Side-chain recognition between a nanobody and a helix-turn-helix protein

The target is a helix-turn-helix domain-containing protein from Flavobacteriaceae.

Target sequence: MSESFSLELKNKLEHLMSSEKLYLRHELRLDDIAELLDISRHHASQVINENFNLNFYDFVNAYRIEEAKAKLCSGFENSSESISDIAYQCGFNNRVSFYKAFKKITHTTPTEFMIRAA

Starting nanobody, numbered sequentially along the chain: QVQLVESGGGLVQAGGSLRLSCAASESISSLYSMGWFRQAPGPEREFVATINLRSGSTYYRNSVKGRFTISRDNAKNTVYLQMNNMKPEDTAVYYCAAERPGSSDDPDDDDYWGQGTQVTVSS

All structures and binding outcomes described here are computed predictions, and none comes from an experiment.

The first mutant, P107I in the nanobody's CDR3, is inferior by the score to the starting design. Isoleucine replaces the rigid proline ring with a branched hydrophobic side chain. Neither version can be placed reliably on the target, so no contact explains the difference.

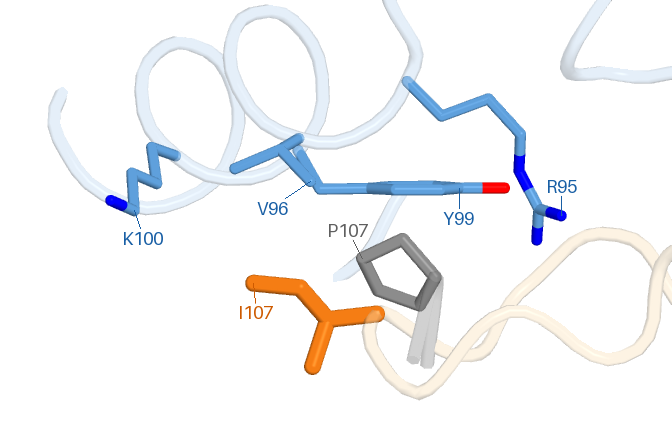
P107I is shown near target Arg95, Val96 and Tyr99, with the old side chain gray, the new one orange and target residues blue. Each close-up shows one of several predicted models, with close polar atoms joined by dashes; the text follows the consensus of the predictions, so the two can differ.

S104A, also in CDR3, is predicted to destabilize the complex. The mutation removes a hydroxyl, but with the binding mode still undefined, the loss cannot be traced to a hydrogen bond.

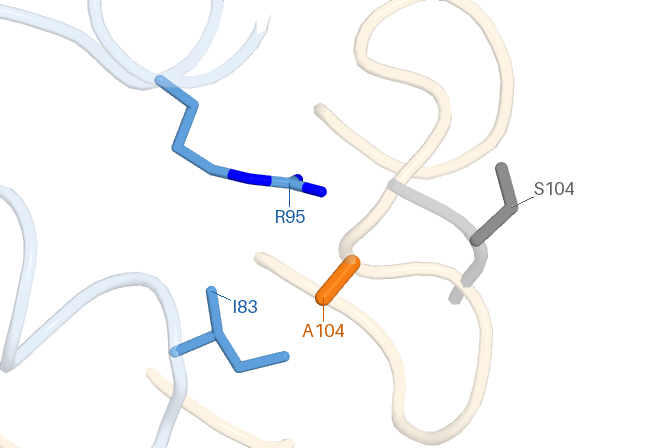
S104A is shown with target Ile83 and Arg95, the old binder laid onto the new pose.

Combining T50S and N52K in CDR2 gives a mutant that is inferior by the score. One side chain loses a methyl group and the other becomes long and cationic. No dependable pose emerges, and their effects cannot be separated.

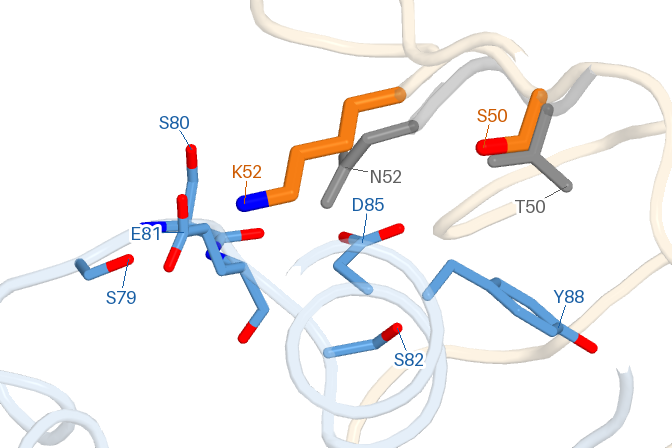
T50S and N52K are shown with target Ser80, Ser82, Asp85 and Tyr88.

Y59H in CDR2, together with P107Y in CDR3, is predicted to destabilize the complex. The first ring becomes smaller and more polar while an aromatic ring replaces proline, but neither has a partner that can be assigned with confidence.

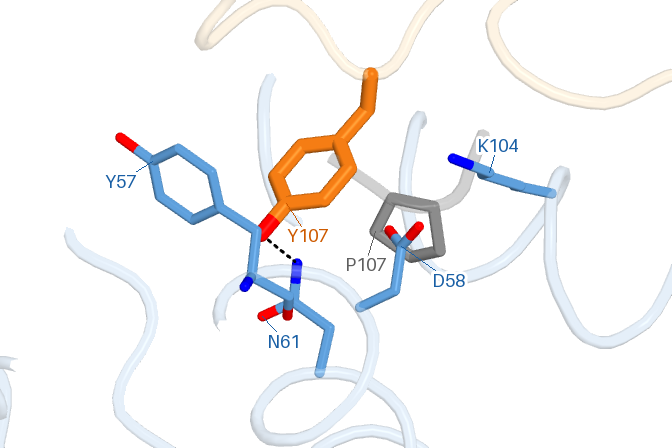
P107Y is shown with target Tyr57, Asp58, Asn61 and Lys104, the old binder laid onto the new pose.

The CDR3 mutation D105E is inferior by the score. It keeps the negative charge and extends its reach by one methylene. The docking remains too uncertain to say why this is unfavorable.

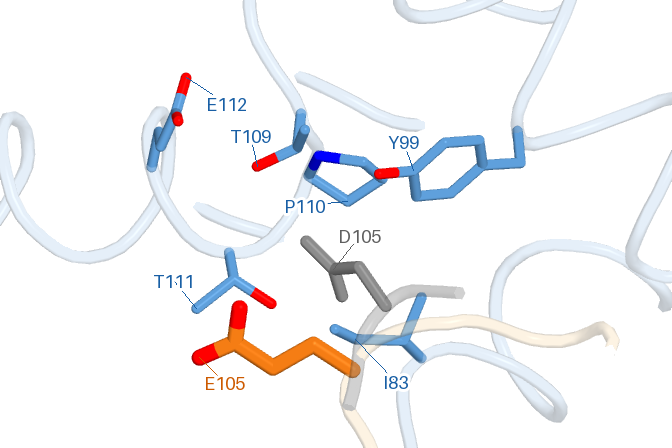
D105E is shown with target Tyr99, Thr109, Pro110 and Thr111.

With S55K in CDR2 and S103G in CDR3, the complex is predicted to be less stable. Adding a positive charge to one loop and flexibility to the other leaves the orientation unresolved. The starting sequence remains the working design.

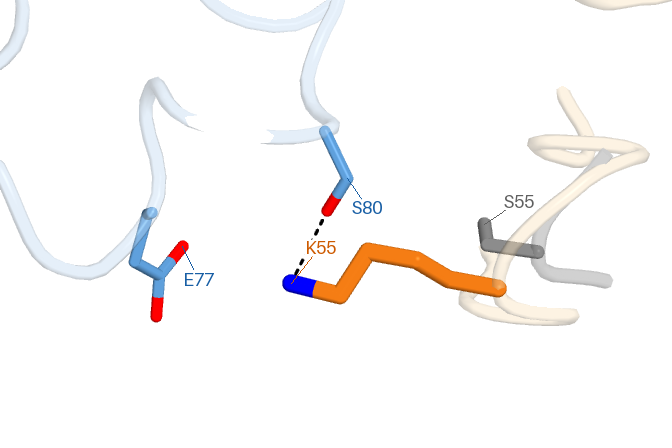
S55K is shown with target Glu77 and Ser80.

T50R in CDR2 and D108R in CDR3 are together predicted to stabilize the complex. A credible pose now appears, in which the nanobody's Arg50 lies against target Tyr88, while Arg108 only grazes target Arg95 and Val96. Arginine's long chain and flat guanidinium group suit an aromatic face and plausibly reach where threonine cannot, although this mutant alone cannot divide the credit. Both mutations enter the working design.

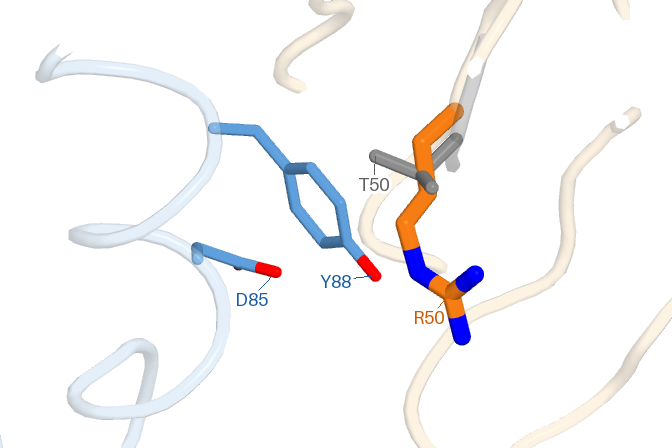
T50R is shown with target Asp85 and Tyr88.

The CDR3 pair D106W and D110L is far inferior by the score. Beforehand, the nanobody's Asp106 has no persistent partner and Asp110 only brushes target Arg95; afterward, the pose is no longer reliable. Such sparse contacts do not explain so large a loss. Replacing two acids with bulky hydrophobic groups may disturb the loop or weaken its attraction to Arg95, and the pair is discarded.

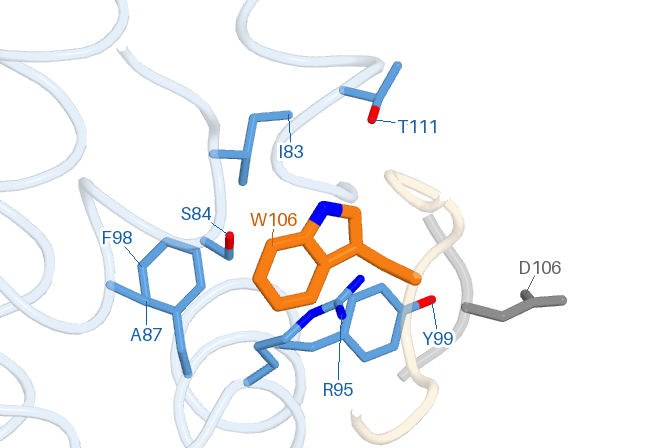
D106W is shown with target Ile83, Arg95, Phe98 and Tyr99.

Y59F in CDR2 leaves the score essentially unchanged. The nanobody's Tyr59 rests against target Asp85 and Gln89 and hydrogen-bonds to the latter. Phenylalanine keeps the packing but cannot make the bond, which suggests that the ring matters more than the hydroxyl at this stage. The working design retains tyrosine.

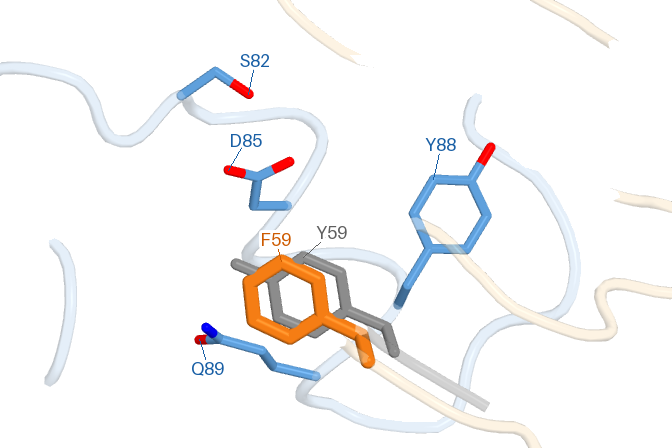
Y59F is shown with target Asp85, Tyr88 and Gln89.

P107Q in CDR3 is superior by the score. Proline contacts target Val96 and Tyr99, whereas glutamine contacts only Tyr99. Elsewhere, the nanobody's framework residue Asn62 gains a backbone hydrogen bond to target His26, and its Tyr59 loses the bond to target Gln89. Since local packing shrinks, the benefit may come from a freer loop that lets the nanobody settle differently. Gln107 is carried forward.

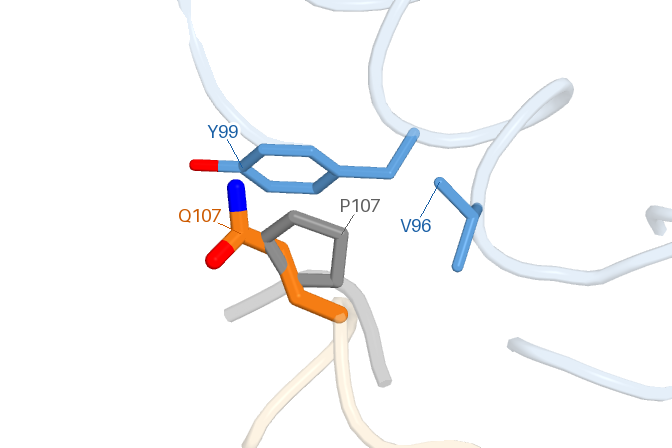
P107Q is shown with target Val96 and Tyr99.

In CDR1, Y32Q is predicted to stabilize the complex greatly. Tyrosine hydrogen-bonds to the backbone of target Ser80 and Glu81 and presses against Glu81 and Ser82. Glutamine keeps just the Ser80 bond and the Ser82 contact. A slender, flexible amide may fit this polar target loop with less strain than a rigid ring, though the contacts alone do not account for the size of the gain. Gln32 joins the working design.

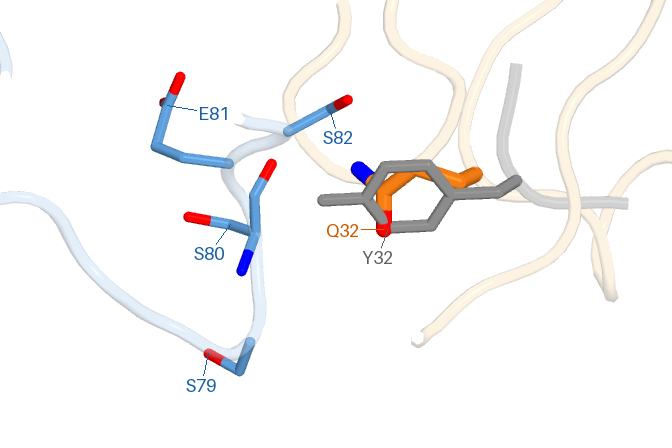
Y32Q is shown with target Ser79, Ser80, Glu81 and Ser82.

The mutant carrying S33A in CDR1 and S104R in CDR3 is superior by the score. Alanine gives up the hydrogen bond from Ser33 to target Asp85 and has no lasting contact. Arg104 lightly touches target Tyr99, where serine had no regular partner.

The more telling changes occur nearby. The nanobody's Arg50 gains a hydrogen bond to target Ser82 and packing against Ser84, and its Asn52 now lies against target Asp85. Two close approaches of like charges also disappear, one between nanobody Arg50 and target Arg95, the other between nanobody Glu99 and target Asp85. This rearrangement probably outweighs the lost bond, but it cannot be assigned to either mutation alone. Both are kept.

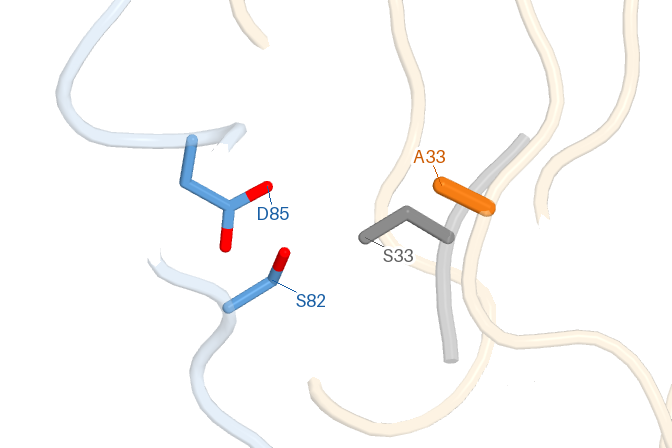
S33A is shown with target Ser82 and Asp85.

A large destabilization is predicted for E99Y in CDR3. The nanobody's Glu99 hydrogen-bonds to target Ser82 and Ser84 and forms a salt bridge with Arg95. With tyrosine, the model loses its well-defined pose. A carboxylate can accept bonds from both serines while balancing the arginine's charge, a combination that a bulky neutral ring is unlikely to reproduce. Glu99 stays.

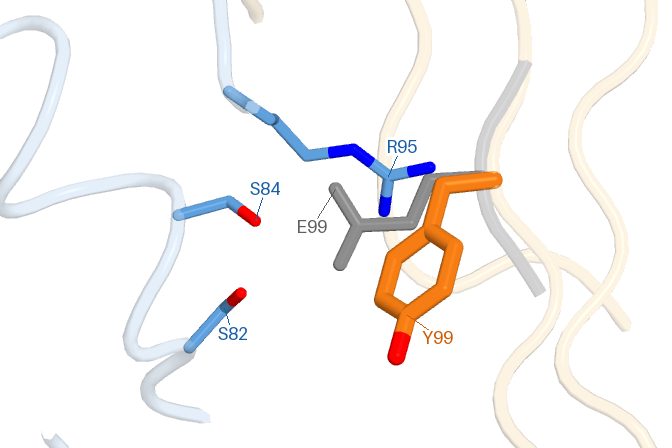
E99Y is shown with target Ser82, Ser84 and Arg95, the mutant laid onto the earlier design's pose.

N52D in CDR2 is far inferior by the score. The nanobody's Asn52 hydrogen-bonds to the backbone of target Ser80 and to Asp85, against which it also packs. Aspartate has almost the same shape, yet the mutant has no trustworthy placement. The likely cause is that it removes the amide's hydrogen-bond donor and sets a negative charge beside target Asp85. Asparagine is retained.

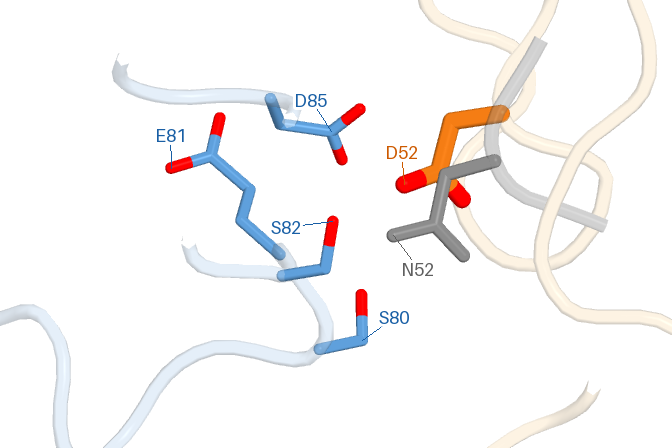
N52D is shown with target Ser80, Glu81, Ser82 and Asp85.

R108D, which restores the original CDR3 residue, has a neutral effect on predicted stability. Arg108 makes a main-chain hydrogen bond with the backbone of target Val96, while aspartate simply rests against that residue. Tolerance of a charge reversal suggests that this side chain contributes little. It also points to T50R as the main source of their earlier joint gain, although the surrounding sequence has since changed. The working design keeps Arg108.

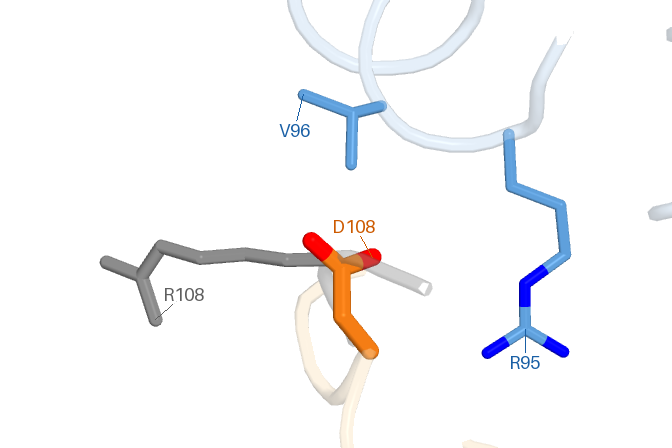
R108D is shown with target Arg95 and Val96.

The best design overall carries Y32Q, S33A, T50R, S104R, P107Q and D108R. It is far superior to the start by the score, and its interface is predicted with confidence.

Final sequence: QVQLVESGGGLVQAGGSLRLSCAASESISSLQAMGWFRQAPGPEREFVARINLRSGSTYYRNSVKGRFTISRDNAKNTVYLQMNNMKPEDTAVYYCAAERPGSRDDQRDDDYWGQGTQVTVSS

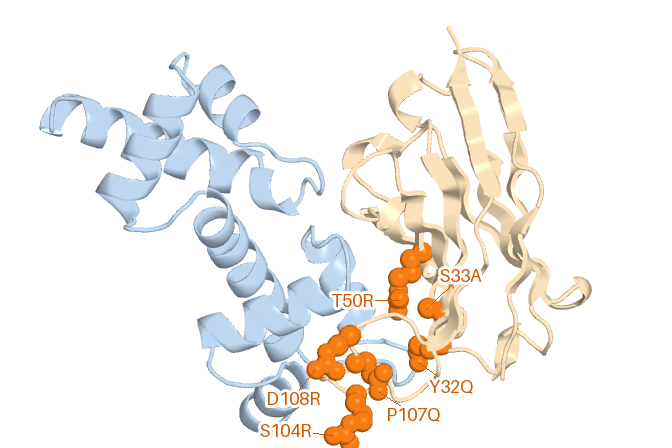
The whole final complex is shown with the target pale blue, the binder pale orange and the side chains that differ from the start as orange spheres.

The predictions favor a binder that matches the polar stretch from target Ser80 to Gln89, together with Arg95. Nanobody position 50 suits an arginine, which lies against target Ser84 and Tyr88, hydrogen-bonds to Ser82 and forms a salt bridge with Asp85. Position 99 calls for a carboxylate linking target Ser82, Ser84 and Arg95. Neutral amides are favored at positions 32 and 52, both bonding to the target's Ser80 backbone and the latter also to Asp85. At position 59, either tyrosine or phenylalanine can cover target Asp85 and Gln89.

Around this center, nanobody Phe37 and Phe47 pack against target Tyr88, and Phe47, Arg61 and Asn62 engage the target loops bearing His26 and Asn93, although these framework positions remain untested. Nanobody Asp105 hydrogen-bonds to target Thr109 and Thr111. Glutamine is favored over proline at nanobody position 107, while position 108 tolerates either charge.

The predictions disfavor an acid at nanobody position 52, tyrosine at 32 or 99, and the joint replacement of Asp106 and Asp110 with large hydrophobic residues. They favor well-matched charges and hydrogen-bond partners over added bulk, even when a side chain makes fewer contacts as a result.